Engineer: The target is a YhcH/YjgK/YiaL family protein from Bacillales, possibly one domain of it. The site is a patch of strands and adjoining loops, faced by two helices of an 81-residue minibinder.

Target sequence: MIYDKITNAGLYAFPNVRLMKAVADMSHNLHGEAAETNDFKKNSLLFTTVPKGEKRFEAHRKFIDIHVVLEGREYVEVSDVERLSDLTEYDPEHDIQFGDASAGHAFKGYLEPGYFLICFPEDTHLVGAHEQSEQTVRKIVYKIEA

Starting binder: GRIRRLKMTPDEYNQLVQAAMSRLVDRLQALGFTFDAAAKIVLEAYEEEGAAEIVAASGSADSMTEVYNPETDEYDVTLEN

Co-folded model of the target and the binder:
């Protein structure tokens, strides 16, 4: 997983050309409209968070995610997919599987404006949550084929 | 006006609605609402009125109708401008 300031995005180089194009879009066109290109999908989300105890970790096999909060704040946890237990069957149509991760191996915190979080397929993540108080969130999610 | 007929995946349909909601939040913020207040108004309106009302109120189209097809997992969307 990579968690950093958007202003530091230029420090990263990836062999995946599609990922580099998504990072460039984040750096230069973040507030542009949602889009789907041959290189990546850019989705916009407006939602109210739920208590973290109501969420499970999700994992993807086909896509890399970049999560960027534009307004509000979102509680997130990131762990290693190899440490997931009680896994659901993988859904290839939606590229998703759910499970539980042990607390001792999760990175935890709030994703806030000005930062990005990249989750590769090995980075299982719990998102859309809050710890104590409901949050209203506007965010961008890039989906990039791995 | 013009009529557009589209077939959309659930993800594409959700992004159409999300874009409309985002435009409404922007308009409320331009009128002086905080983000939290604007977002709550728009999300509550979506919950109570539905996607067609949100799309029309946003100015994305004059009207929208949609039909979900469970056999194809697609939305048949008609937009009028």
């Amino acid at each position: 997983m990579i968690y950093d300031k958007i202003t530091n995005a230029g420090l990263y180089a990836f062999p995946n050309v599609r990922l580099m194009k998504a990072v460039a879009d984040m750096s230069h066109n973040l507030h542009g409209e949602a889009a789907e290109t041959n290189d990546f999908k850019k989705n916009s989300l407006l939602f109210t968070t739920v208590p973290k105890g109501e969420k499970r970790f999700e994992a993807h096999r086909k896509f890399i995610d970049i999560h960027v909060v534009l307004e509000g704040r979102e509680y997130v946890e990131v762990s290693d997919v190899e440490r997931l237990s009680d896994l659901t069957e993988y859904d290839p149509e939606h590229d998703i599987q759910f499970g539980d991760a042990s607390a001792g191996h999760a990175f935890k915190g709030y994703l806030e404006p000005g930062y990005f979080l990249i989750c590769f397929p090995e980075d299982t993540h719990l998102v859309g949550a809050h710890e104590q108080s409901e949050q209203t969130v506007r965010k961008i999610v890039y989906k990039i084929e791995a | 006006g013009r009529i557009r007929r589209l077939k959309m995946t659930p993800d594409e349909y959700n992004q159409l609605v999300q874009a409309a909601m985002s435009r409404l939040v922007d308009r409320l913020q331009a009128l002086g609402f905080t983000f939290d207040a604007a977002a709550k108004i728009v999300l509550e309106a979506y919950e109570e009125e539905g996607a067609a009302e949100i799309v029309a109120a946003s100015g994305s189209a004059d009207s929208m109708t949609e039909v979900y097809n469970p056999e194809t997992d697609e939305y048949d969307v008609t937009l009028e401008n």

Analyst: Structures and changes in binding alike are computed here, not measured. Each step is compared with the reference, the best design so far. Residues are the binder's unless marked as the target's.

Engineer: On helix 1, D26 forms a salt bridge with target R138; on helix 2, D36 hydrogen-bonds to target T136. Does D26->K + D36->Q improve affinity?

Analyst: No, predicted affinity drops. Q36 bonds to the backbone of target T136, but K26 has no stable partner, and S22 and V25 lose target R138. Repulsion between lysine and that arginine may contribute.

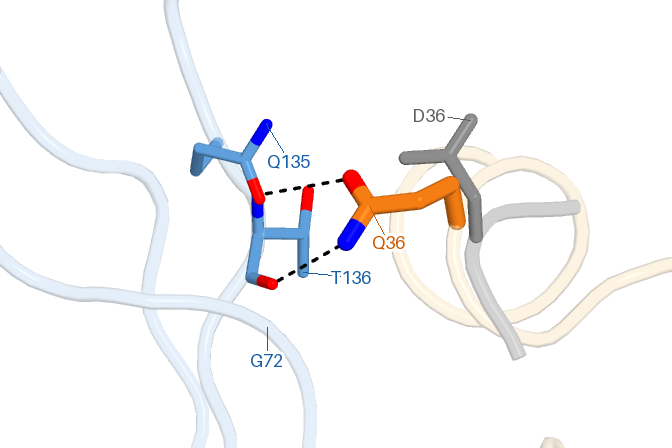
D36->Q near target Q135 and T136, with the old side chain gray, the new orange and target residues blue. Each close-up shows one of several predicted models, with close polar atoms joined by dashes; the text goes by what most predictions agree on, which may be fewer bonds.

Engineer: F35, on helix 2, nestles against target L46, E71, T136, V137 and R138, the last also D26's partner. Rate D26->Y + F35->N: helps, hurts, or neutral?

Analyst: It hurts predicted binding badly, and no reliable complex emerges. Small, polar asparagine probably cannot replace the ring, though a salt bridge is also removed.

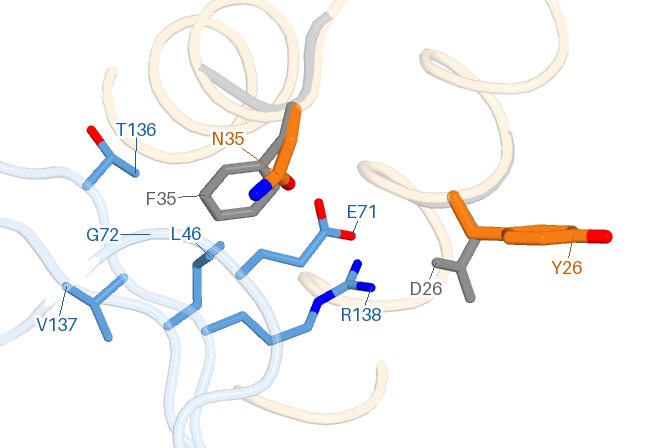
D26->Y + F35->N on the reference pose, near target L46, E71 and R138.

Engineer: On helix 1, the backbone of S22 bonds to target R138, and Q29 bonds to target E71. Would S22->A + Q29->V be worth keeping?

Analyst: No, predicted binding declines sharply, and the binder's placement is uncertain. Valine cannot make glutamine's hydrogen bond, which may be part of the cause.

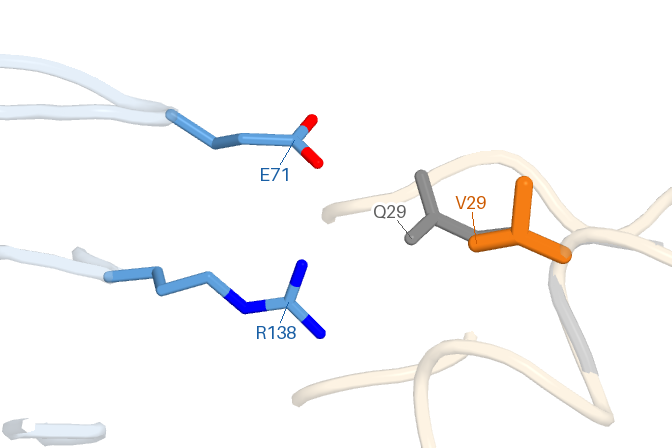
Q29->V on the reference pose, near target E71 and R138.

Engineer: D11, on helix 1, pairs with target K41; A39, on helix 2, touches target T136. Predict the effect of D11->N + A39->R.

Analyst: Complex formation is predicted to be strongly disfavoured, with no dependable arrangement. Asparagine gives up the charge pair, and arginine may be too bulky at 39.

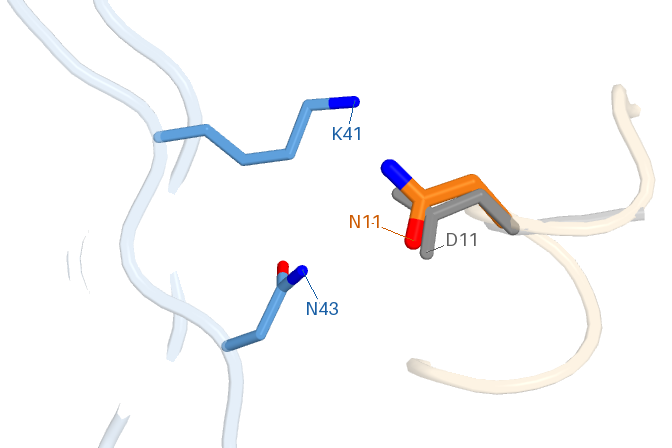
D11->N on the reference pose, near target K41 and N43.

Engineer: F35 sits between target L46 and R138, and D36 bonds to target T136. Does F35->L + D36->Q improve affinity?

Analyst: No, predicted affinity drops steeply, leaving the docking unresolved. D36->Q also featured in the milder first loss, so suspicion falls on removing the ring.

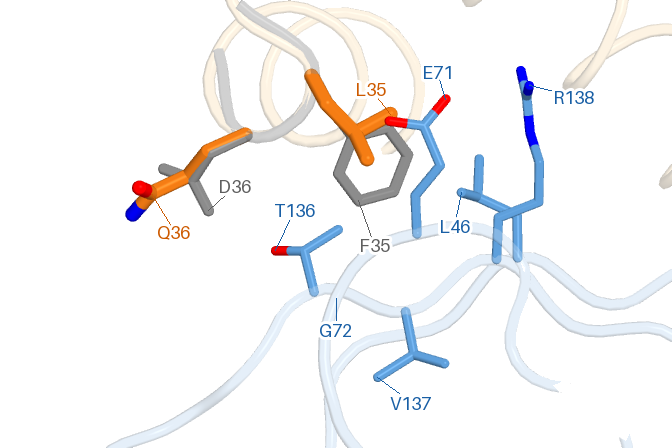
F35->L + D36->Q on the reference pose, near target L46, T136 and R138.

Engineer: Q29 and D36 hydrogen-bond to target E71 and T136, respectively. How do you rate Q29->R + D36->Y?

Analyst: It helps predicted binding and becomes the reference. R29 forms a salt bridge with target E71. Y36 bonds to target E134 and lies against target Q135 and T136, while K40 gains a salt bridge to target E134. Both charge matching and broader packing plausibly contribute.

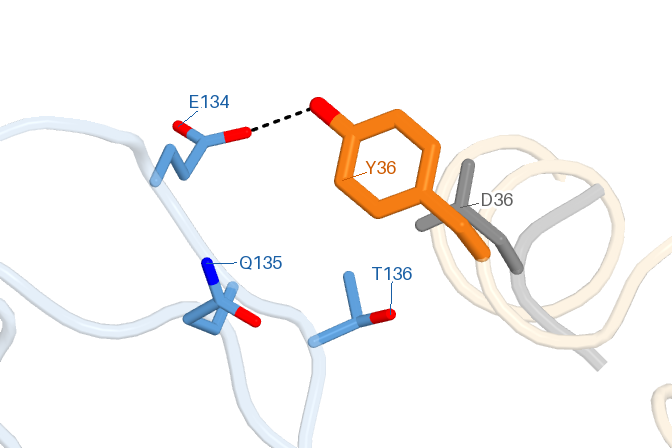
D36->Y near target E134, Q135 and T136.

Engineer: Q18, on helix 1, touches target S44 and L45 and bonds to target L46's backbone. K40, on helix 2, pairs with target E134 and touches target T136. Is Q18->N + K40->L worth adopting?

Analyst: No, modelled binding declines greatly. N18 bonds to target S44's backbone instead. L40 still touches target T136, but both the salt bridge and Y36's bond to target E134 disappear, which may be the main cost.

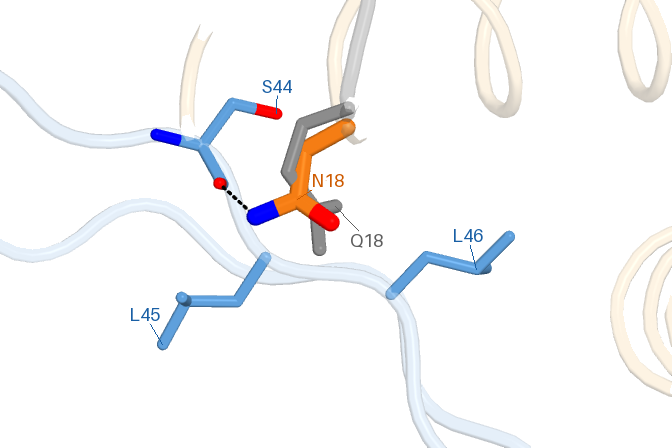
Q18->N near target S44, L45 and L46.

Engineer: Q15, on helix 1, touches target A34 and N43 and bonds to target S44's backbone; A39 meets target T136. What do you predict for Q15->N + A39->T?

Analyst: Complex formation is predicted to be favoured, and both substitutions carry forward. N15 bonds to target N43 and the backbones of target K42 and S44, while T39 adds contact with target L46. The shorter amide seems to suit this strand, and threonine may fill spare room.

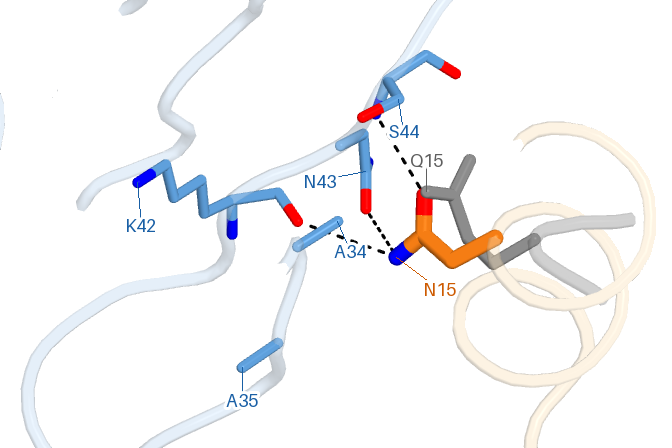
Q15->N near target A34, K42, N43 and S44.

Engineer: Q18 bonds to target L46's backbone, S22 bonds to target R138, and A57, on helix 3, has no lasting contact. Does Q18->N + S22->I + A57->E improve affinity?

Analyst: Yes, predicted affinity improves, giving a new reference. N18 bonds to target S44's backbone, E57 stays unengaged, and I22 rests against target R138, which loses its bridge to D26. Isoleucine's packing may outweigh that loss. N18 is tolerated here, pointing to K40->L in the earlier decline.

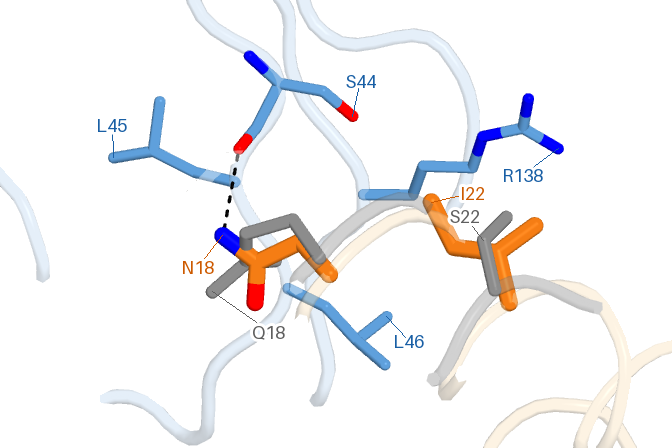
Q18->N + S22->I near target S44, L46 and R138.

Engineer: D11 engages target K41 and N43, I22 touches target R138, and L43, on helix 2, touches target F47. Does D11->R + I22->A + L43->R help, hurt, or neither?

Analyst: It hurts predicted binding severely, with no trustworthy placement. R11 may repel target K41, while the other substitutions probably sacrifice nonpolar packing.

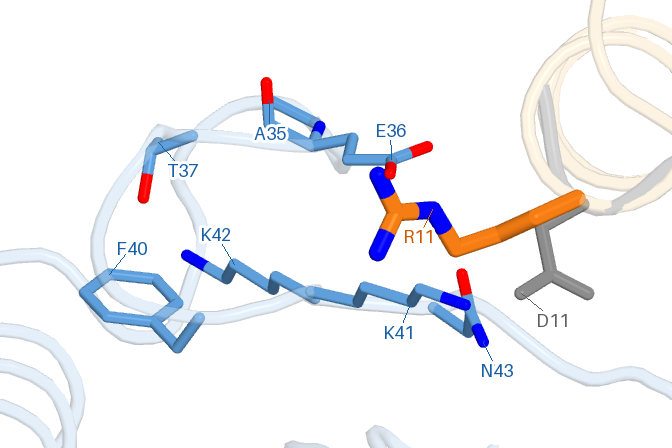
D11->R on the reference pose, near target E36, K41 and N43.

Engineer: N15 bonds along target K42 to S44, R29 pairs with target E71, and Y36 bonds to target E134. Would you keep N15->F + R29->E + Y36->E?

Analyst: No, expected binding falls heavily, and the complex is poorly defined. Phenylalanine cannot supply the amide's hydrogen bonds, and both glutamates would probably face negative charges.

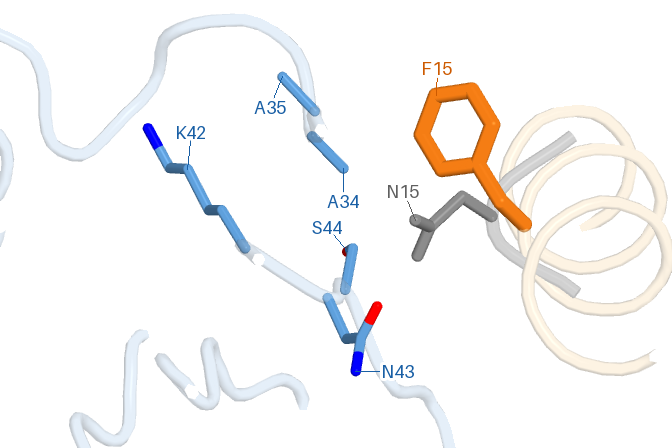
N15->F near target K42, N43 and S44.

Engineer: D11 meets target K41 and N43, and F35 reaches target L46, E71 and T136 to R138. Predict the outcome of D11->E + F35->L.

Analyst: Complex formation is predicted to be much less favourable. E11 keeps its partners but approaches negatively charged target E36, and L35 retains only target E71. Lost packing is the likely cause, perhaps compounded by repulsion.

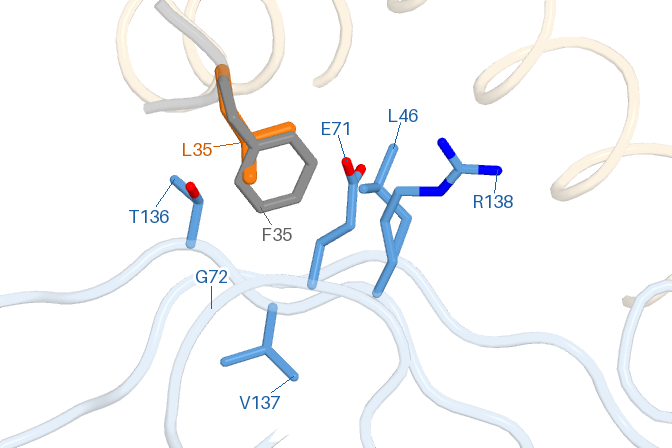
F35->L near target L46, E71, T136 and R138.

Engineer: N15 bonds to target K42, N43 and S44; T39 touches target L46 and T136. Does N15->Q + T39->A raise affinity?

Analyst: No, predicted affinity drops markedly. Of those bonds, Q15 keeps only the one to target S44, and A39 loses target L46. This reversal supports the pair's value without separating their contributions.

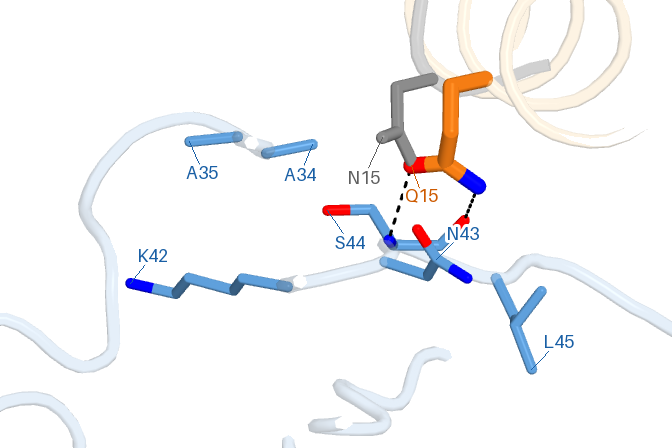
N15->Q near target K42, N43 and S44.

Engineer: E12, on helix 1, and D73, on strand 3, lie near like charges, target E36 and E93 respectively. Rate E12->S + D73->G.

Analyst: It is about neutral for predicted binding, so the reference stays. S12 bonds to target E36, and G73 has no stable contact. The contacts don't explain why removing apparent repulsions brings no gain.

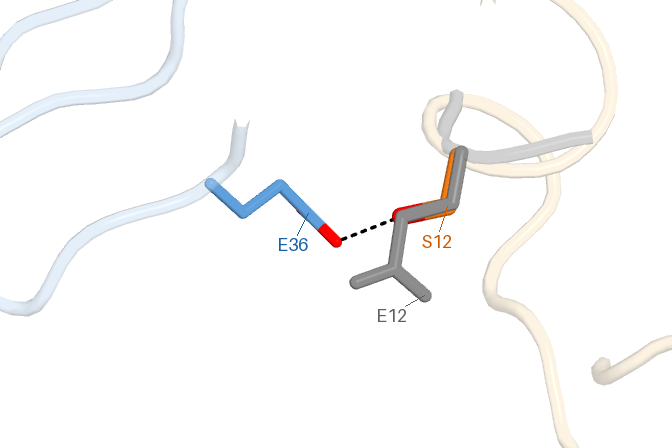
E12->S near target E36.

Engineer: E12 lies near target E36, and F35 covers the patch around target L46 and V137. Is E12->G + F35->Y worth keeping?

Analyst: No, computed binding declines steeply. G12 has no steady partner. Y35 touches target E71 and T136 and bonds to target R138's backbone, but loses target L46 and V137. Its hydroxyl may displace the ring, and glycine may loosen helix 1.

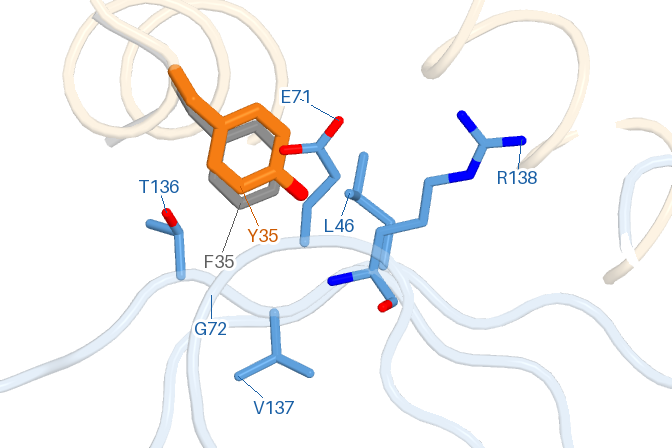
F35->Y near target L46, E71, V137 and R138.

Engineer: R29 pairs with target E71, F35 occupies the patch beside it, and L43 touches target F47. What is the prediction for R29->F + F35->N + L43->K?

Analyst: Complex formation is predicted to be heavily disfavoured, with no convincing arrangement. Removing a salt bridge and nonpolar packing together probably leaves too little to anchor the binder.

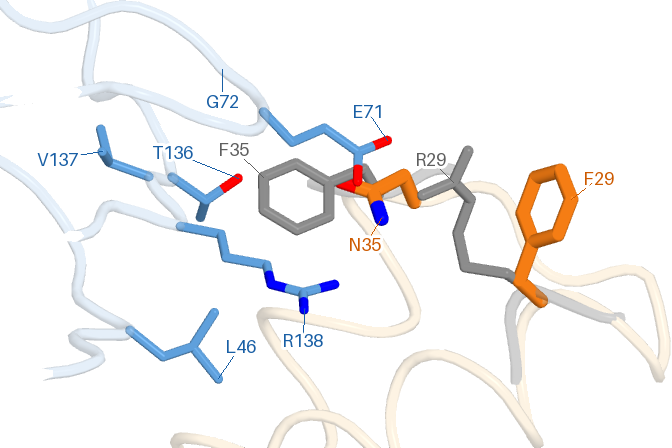
R29->F + F35->N on the reference pose, near target L46, E71 and R138.

Engineer: Which design is best overall?

Analyst: The one carrying Q15->N + Q18->N + S22->I + Q29->R + D36->Y + A39->T + A57->E. It is predicted to bind far better than the start, with a confidently modelled interface.

Final binder: GRIRRLKMTPDEYNNLVNAAMIRLVDRLRALGFTFYAATKIVLEAYEEEGAAEIVAESGSADSMTEVYNPETDEYDVTLEN

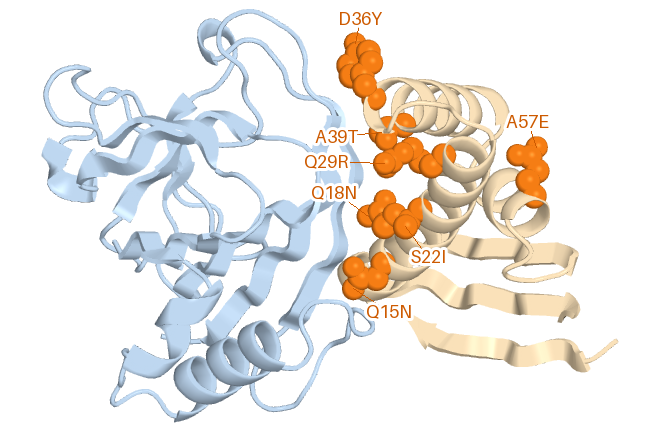
The final complex, with the target pale blue, the binder pale orange and substituted side chains as orange spheres.

Engineer: What does this target want from a binder?

Analyst: The predictions favour phenylalanine at 35, against target L46, E71 and T136 to R138, surrounded by isoleucine at 22, tyrosine at 36, threonine at 39 and leucine at 43. They favour short amides at 15 and, less certainly, 18 for bonding to the target strand's backbone. Charges should complement the site: negative at 11 for target K41, positive at 29 and 40 for target E71 and E134.

They argue against removing or reversing those charges, placing bulky residues at 15 or 39, and replacing F35, even with leucine or tyrosine. Because substitutions always come in groups here, each single-position preference remains an inference.